The target is Ribonuclease VapC: MILIETDVVSELMRPLPAPAVLDWFGRQDDAGLHLSAVGEAELRRGALIFPAGRRRDRLIAEINALVWDDFGHRVLPFDSAAAREFAAIFADRRAAGRAISFPDCQIAAIARCHGAAIATRNGRDFEGCGIKIVDPWIPR

The starting design is a 67-residue minibinder: DPEERLARLAEGGNRILLLVFFARLQRGILAYLAENPGKTFTEAYYAAVPKLVEELEAEEAEDEEDQ

In silico complex, binder last:
Amino acid sequence: MILIETDVVSELMRPLPAPAVLDWFGRQDDAGLHLSAVGEAELRRGALIFPAGRRRDRLIAEINALVWDDFGHRVLPFDSAAAREFAAIFADRRAAGRAISFPDCQIAAIARCHGAAIATRNGRDFEGCGIKIVDPWIPR
Amino acid sequence: DPEERLARLAEGGNRILLLVFFARLQRGILAYLAENPGKTFTEAYYAAVPKLVEELEAEEAEDEEDQ
């Protein structure tokens, strides 16, 4: 079970994606890749600030297809169990003098709650959160 | 160059569009792999990108007409 961050998917949109990242995607099982409800909220908020029109309507329909059809049950919620992990992570990071942003703490909490790894290039943001970090740019 | 055109489309769209483009690209990759057993993800990626770019460019042109 892997939560993917936007930095990982953005590599596929670059002109020359890193071969290590392409190889990493080739090793993944589709059923193992997950999105967080925090990521869904960012997508939907971003679409709703576009002006009313065909582009906004298409973007909303594509987000609905992504969330409901492509990922479905693989969009992980921020629920009561995740809220308990959030409180623990936030308190631990504050006590260590290494504050974590609320969105990153929510994502870390969701990951820890499910025993999921986070796939990201920016693993430093999640250090000390009690979660496994995978960097797709590091070759096997 | 389809990969550079994809990059320009994604750059103009910012982070909001990246996951949507990823989902559409992934659908194209999976369809290609289903019809071409034995191909790698990398081969499917490079086969799928030109088709996605054509779709996005047509949609962008259509959106501009509606502005």

Every structure and every effect on binding here is a computer prediction, not a measurement.

## R24N

Arg24, in the binder's second helix, lies against the target's Glu62 and forms a salt bridge with it. If we introduce R24N, does predicted binding go down?

Yes, it drops sharply, and the mutant has no reliable placement on the target. Asparagine is shorter and uncharged, so this particular sequence may miss the salt bridge, though there are no new contacts to confirm that. The starting design remains the running best.

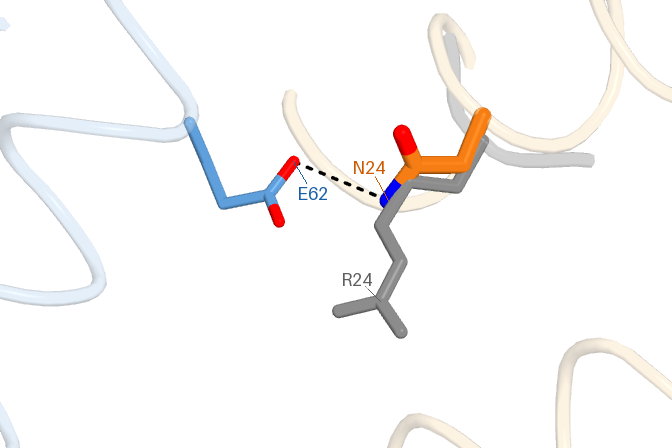
R24N beside the target's Glu62, with the old side chain in gray, the new one in orange and the target in blue. Dashes in these pictures mark polar contacts in a single prediction; the text follows the consensus of the predictions, so the two can differ.

## E3N

Glu3, in the binder's first helix, rests on Pro15 in a target loop. Does predicted binding rise after E3N?

Yes, by a wide margin, and this mutant becomes the running best. Asn3 still rests on Pro15. Elsewhere, binder Arg15 and Glu59 gain salt bridges to target Glu42 and Arg58, while binder Glu62 loses its bridge to Arg58. The local contacts don't explain so large a gain.

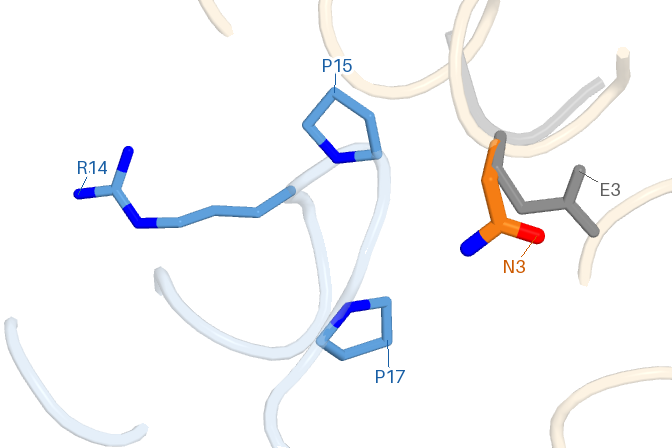
E3N next to the target's Arg14, Pro15 and Pro17.

## A10F

Ala10, also in the binder's first helix, sits against the target's Met13. Does A10F compromise recognition of the target?

Yes, predicted recognition suffers, and the alanine stays. Phe10 still meets Met13, but nearby contacts shift, with binder Arg15 losing target Glu42 and binder Ile16 losing target Leu43. The ring may be too bulky to fit without nudging the neighbouring helix.

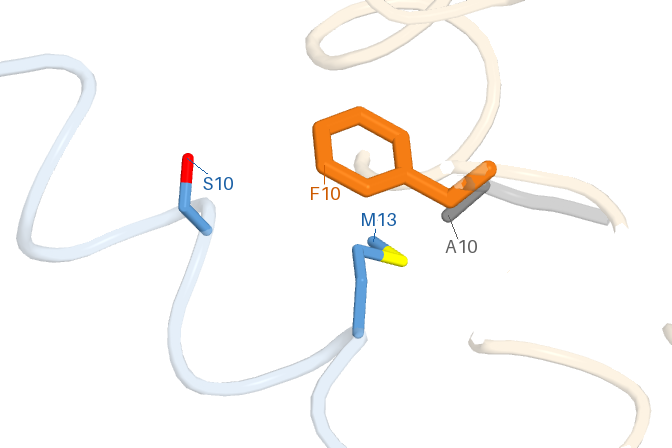
A10F with the target's Ser10 and Met13.

## R15P/A23V

In the binder's second helix, Arg15 pairs with target Glu42, and Ala23 touches target Leu66. Is complex formation favoured or disfavoured by R15P/A23V?

Neither, according to the prediction, so the running best stands. Pro15 gives up the salt bridge and only grazes target Leu43, while Val23 keeps Leu66 and reaches target Asp70. Both mutations could be harmless, or one could offset the other.

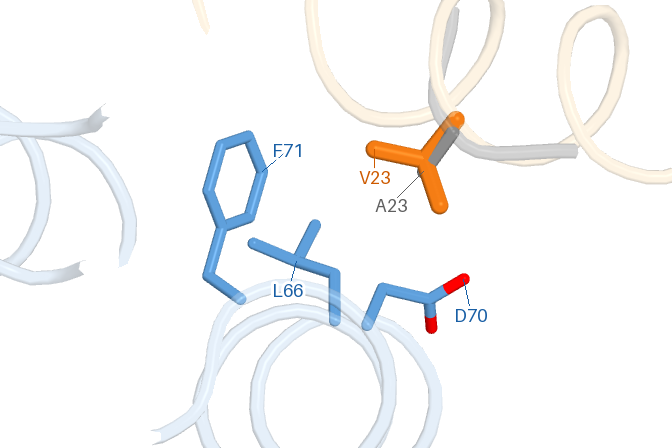
A23V among the target's Leu66, Asp70 and Phe71.

## F22R

Consider F22R. The binder's Phe22 extends from the second helix into a hydrophobic patch made by the target's Ile4, Val9, Leu12 and Phe25. Does the mutation raise, lower or preserve binding?

It lowers predicted binding severely, leaving no trustworthy model of the complex. The likely reason is the cost of burying a charge among nonpolar side chains, on top of losing the ring's packing. Phe22 stays.

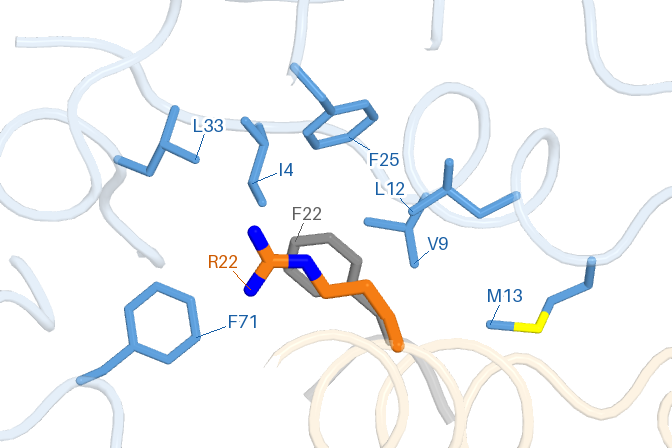
F22R amid target residues including Ile4, Val9, Leu12 and Phe25.

## L25W/T42D

The binder's Leu25, in the second helix, leans on target Leu12, while Thr42, in the third, just brushes target Leu22 and Asp23. If we introduce L25W/T42D, does predicted binding go down?

Yes, it falls steeply, no convincing bound arrangement emerges, and the pair is dropped. Tryptophan might crowd Leu12, or the new aspartate might repel Asp23. Because the mutations come together, neither can be singled out.

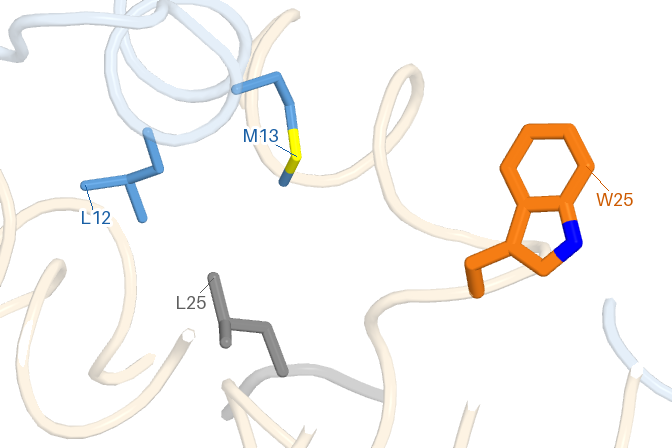
L25W near the target's Leu12 and Met13, with the mutant overlaid on the earlier design's pose.

## L18F

Leu18, in the binder's second helix, lies across the target's Ser10 and Met13. Is binding expected to rise after L18F?

No, it stays flat, and the mutation is not kept. Phe18 holds the same partners and also reaches target Thr6. There appears to be room for a ring here, but little reward for the extra hydrophobic surface.

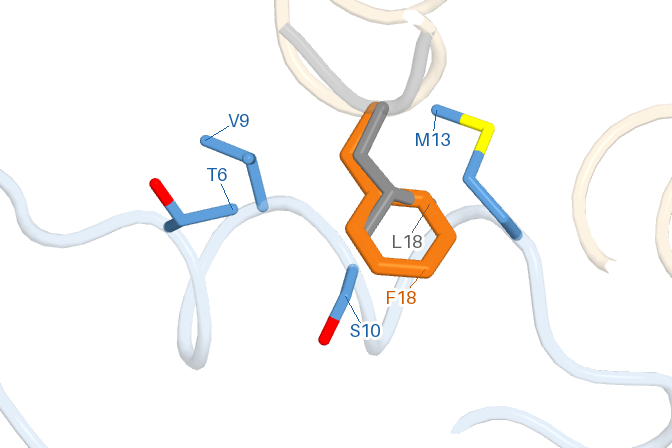
L18F alongside the target's Thr6, Val9, Ser10 and Met13.

## A7W/L18Q

Ala7, in the binder's first helix, touches the target loop at Arg14 and Pro15, while binder Leu18 covers target Ser10 and Met13. Does A7W/L18Q compromise recognition?

No, modelled recognition is essentially unaffected, and the running best is unchanged. Trp7 stays on the loop, and Gln18 keeps the leucine's partners while adding a hydrogen bond to Ser10. Binder Ala10 and Leu25, however, lose their packing against the target, so gains and losses may cancel.

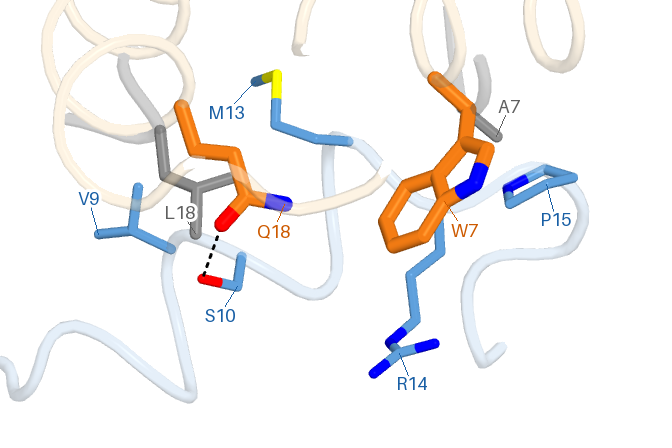
A7W/L18Q with the target's Val9, Ser10, Met13, Arg14 and Pro15.

## D66E

Asp66, at the end of the binder's third helix, forms a salt bridge with target Arg54. Does D66E favour or disfavour the complex?

Neither: predicted binding is about the same, so Asp66 remains. The longer glutamate keeps the bridge and adds some packing against Arg54. Either acid seems able to supply the charge.

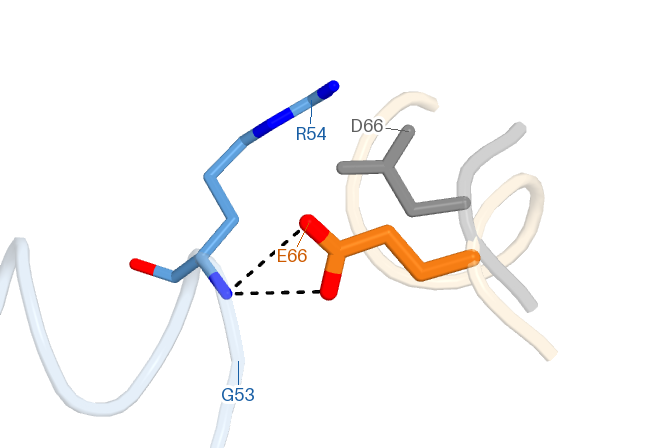
D66E beside the target's Gly53 and Arg54.

## L18S

Consider L18S, which replaces the binder leucine lying over target Ser10 and Met13 with a small polar residue. Does it raise, lower or preserve binding?

It raises predicted binding, and L18S joins E3N in the running best. Ser18 lets go of Met13 but stays against Ser10 and hydrogen bonds to it. Glutamine made such a bond without a net gain, albeit alongside A7W, so the benefit may come from combining polarity with small size.

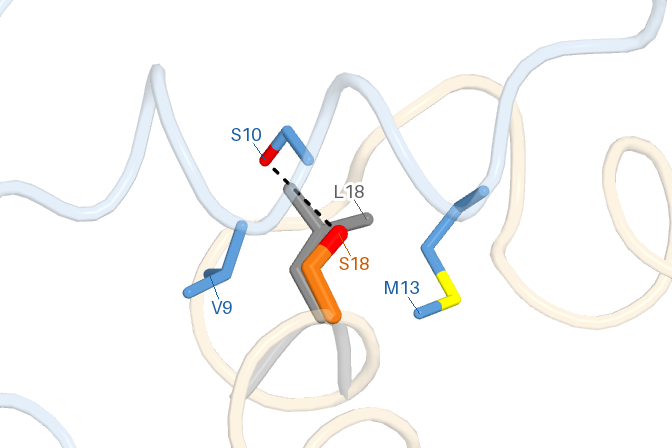
L18S facing the target's Val9, Ser10 and Met13.

## L25F/Y45M

Binder Leu25 now only skims target Leu12 and Met13. Tyr45, in the binder's third helix, nestles against target Leu12, Pro17 and Leu22 and hydrogen bonds to the backbone of Leu12. If we introduce L25F/Y45M, does predicted binding go down?

Yes, it plunges, and the mutant cannot be placed with any certainty. Methionine has neither tyrosine's ring nor its hydroxyl, which is a plausible cause, although a bulkier Phe25 could also contribute. Neither mutation is carried forward.

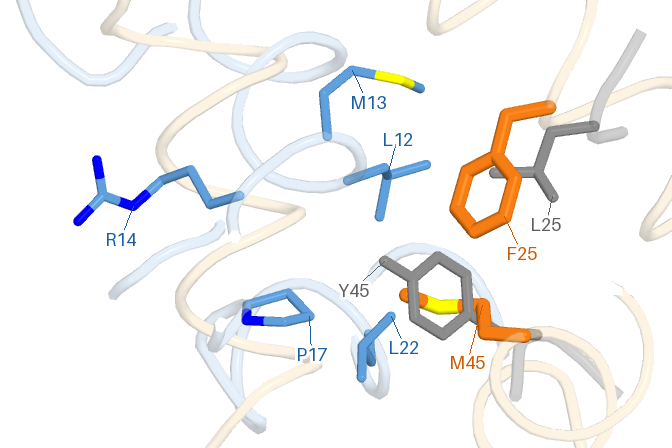
L25F/Y45M superimposed on the earlier design's pose, with the target's Leu12, Met13, Arg14, Pro17 and Leu22.

## I16V/L19M

In the binder's second helix, Ile16 touches target Leu43, Gly46 and Leu59, and Leu19 touches target Val9, Leu35 and Leu43. Does computed binding rise after I16V/L19M?

Yes, it rises, and both mutations enter the running best. Val16 trades target Leu59 for Ala47, while Met19 trades target Leu35 for Leu66 and Phe71. Binder Leu17 also settles onto target Phe50 and Leu59. A smaller valine and a flexible methionine may fit this hydrophobic surface better, but the credit belongs to the pair.

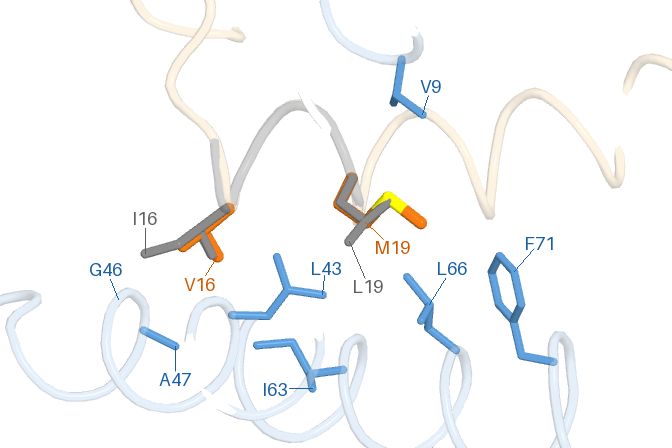
I16V/L19M among target residues including Val9, Leu43, Ala47, Leu66 and Phe71.

## L30N

Leu30, farther along the binder's second helix, makes only glancing contact with target Asp30. Does L30N compromise recognition?

No, predicted recognition is about the same, and the running best keeps its leucine. Asn30 forms a hydrogen bond with Asp30, but that bond may do little more than replace those both groups would make with water.

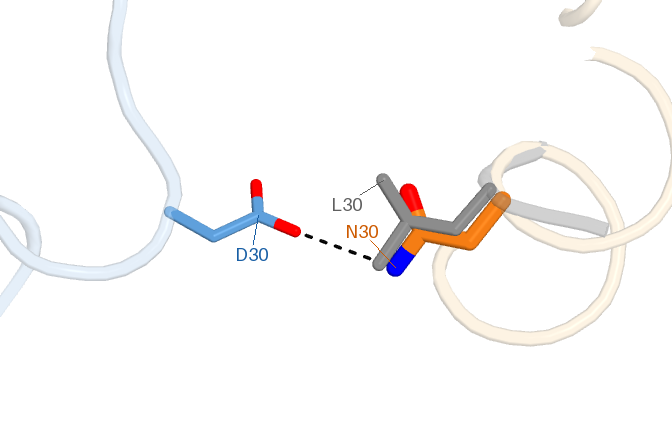
L30N next to the target's Asp30.

## E62Y

The binder's own Glu62, in the third helix, forms a salt bridge with target Arg54. Is complex formation favoured or disfavoured by E62Y?

Neither, as modelled, and the mutation is left behind. Tyr62 lies against Arg54 and makes a hydrogen bond to it involving the backbone. These contacts may compensate for the lost charge pair, or that pair may have contributed little.

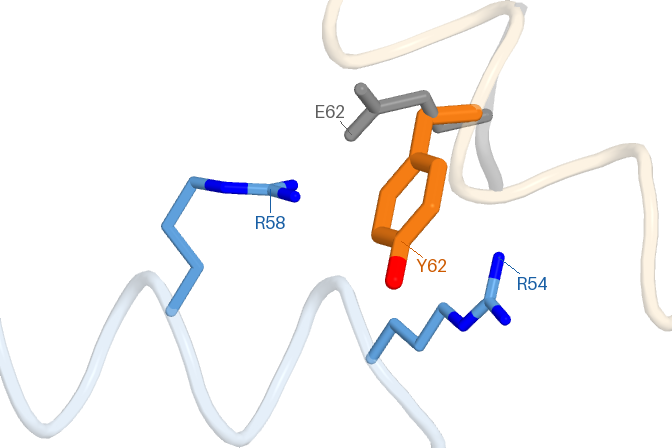
E62Y with the target's Arg54 and Arg58.

## E59Q

Consider E59Q. Glu59, also in the binder's third helix, rests against target Arg58 and forms a salt bridge with it. Does the mutation raise, lower or preserve binding?

It preserves predicted binding, leaving the running best as it is. Gln59 keeps the packing without the bridge. The charge is perhaps dispensable because binder Asp63 also pairs with Arg58.

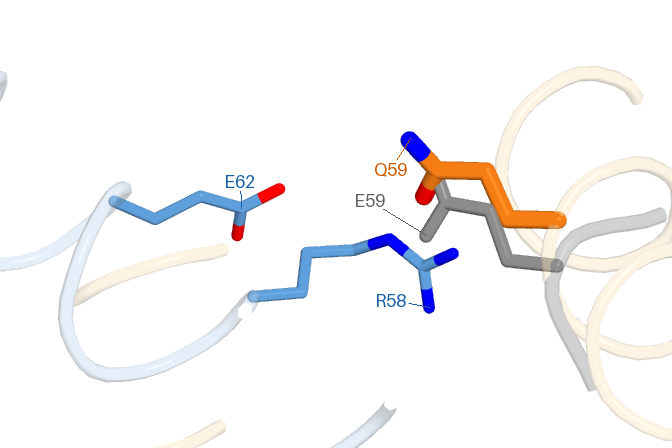
E59Q near the target's Arg58 and Glu62.

## R24N in a different background

Binder Arg24 still forms its salt bridge with target Glu62, but the running best now carries E3N/I16V/L18S/L19M. If we introduce R24N here, does predicted binding go down?

No, it holds steady, though with no gain the arginine stays. Asn24 scarcely reaches Glu62. The same mutation was very costly in the starting design, so the rest of the interface may now be secure enough to spare the bridge. A mutation's effect depends on the sequence around it.

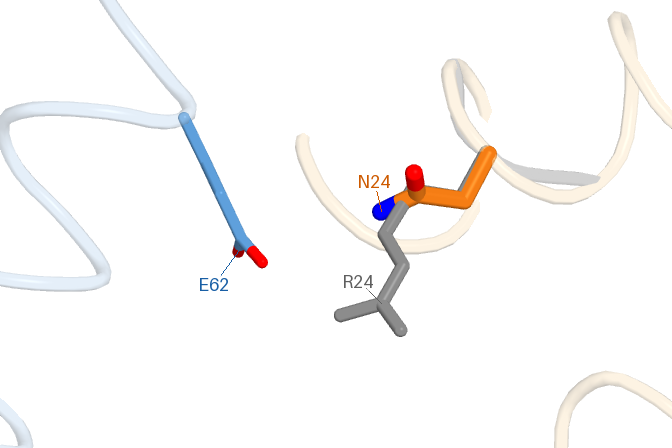
R24N opposite the target's Glu62.

## Y45V

The binder's Tyr45 lays its ring against target Leu12, Pro17 and Leu22 and hydrogen bonds to the Leu12 backbone. Does predicted binding rise after Y45V?

No, it falls a long way, with no dependable bound structure, and the tyrosine is retained. This time the loss traces to position 45 alone. Valine is probably too short to cover the patch, and its side chain cannot make the hydrogen bond.

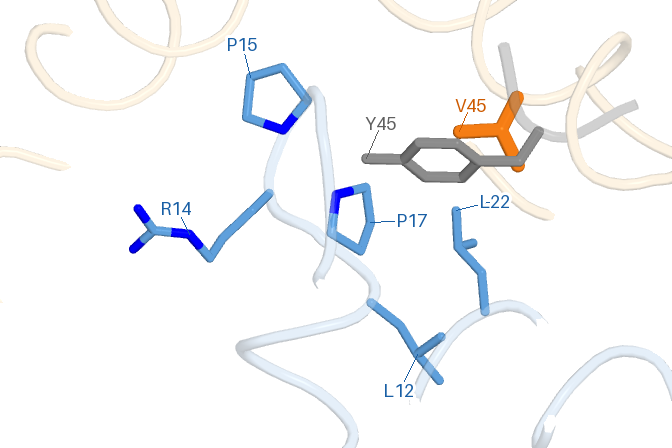
Y45V with the target's Leu12, Arg14, Pro15, Pro17 and Leu22.

## What this target wants

The best design overall carries E3N/I16V/L18S/L19M. Its interface is modelled with confidence, and it is predicted to bind far better than the starting design.

Its sequence is: DPNERLARLAEGGNRVLSMVFFARLQRGILAYLAENPGKTFTEAYYAAVPKLVEELEAEEAEDEEDQ

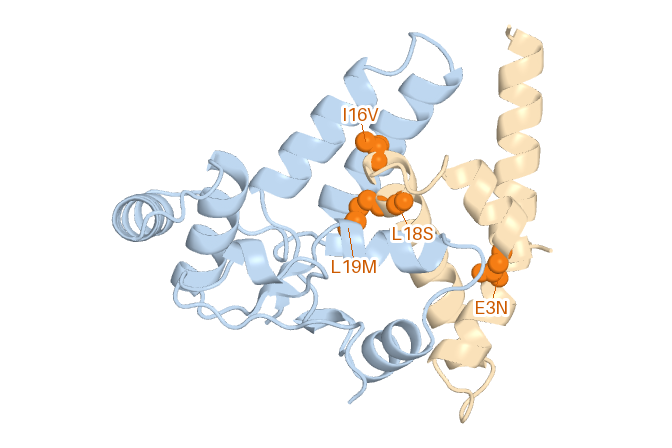
The whole final complex, with the target in pale blue, the binder in pale orange and the side chains that differ from the start as orange spheres.

The predictions favour a hydrophobic interface built around the binder's Phe22 and Tyr45. Phe22 covers target Val9, Leu12 and Phe25, while Tyr45 combines ring packing with a hydrogen bond to the target backbone. Along the second helix, they prefer valine at 16 together with methionine at 19 for the nonpolar surface around target Leu43, and a small polar serine at 18 opposite target Ser10. Asparagine at binder position 3 is strongly preferred to glutamate, for reasons the contacts leave open.

Charged contacts look more forgiving. Binder positions 59, 62 and 66, facing target Arg54 and Arg58, each accept a substitution with little predicted effect. Arg24 is the safer choice opposite target Glu62, since the starting design suffers without it even though the best design does not.

The predictions argue against a charge at binder position 22, a short aliphatic side chain at 45 and a large ring at 10. Aromatics at 25 are suspect too, although they appear only alongside other mutations. Added contacts alone are a poor guide, since L18F, L30N and D66E all make new ones without improving predicted binding.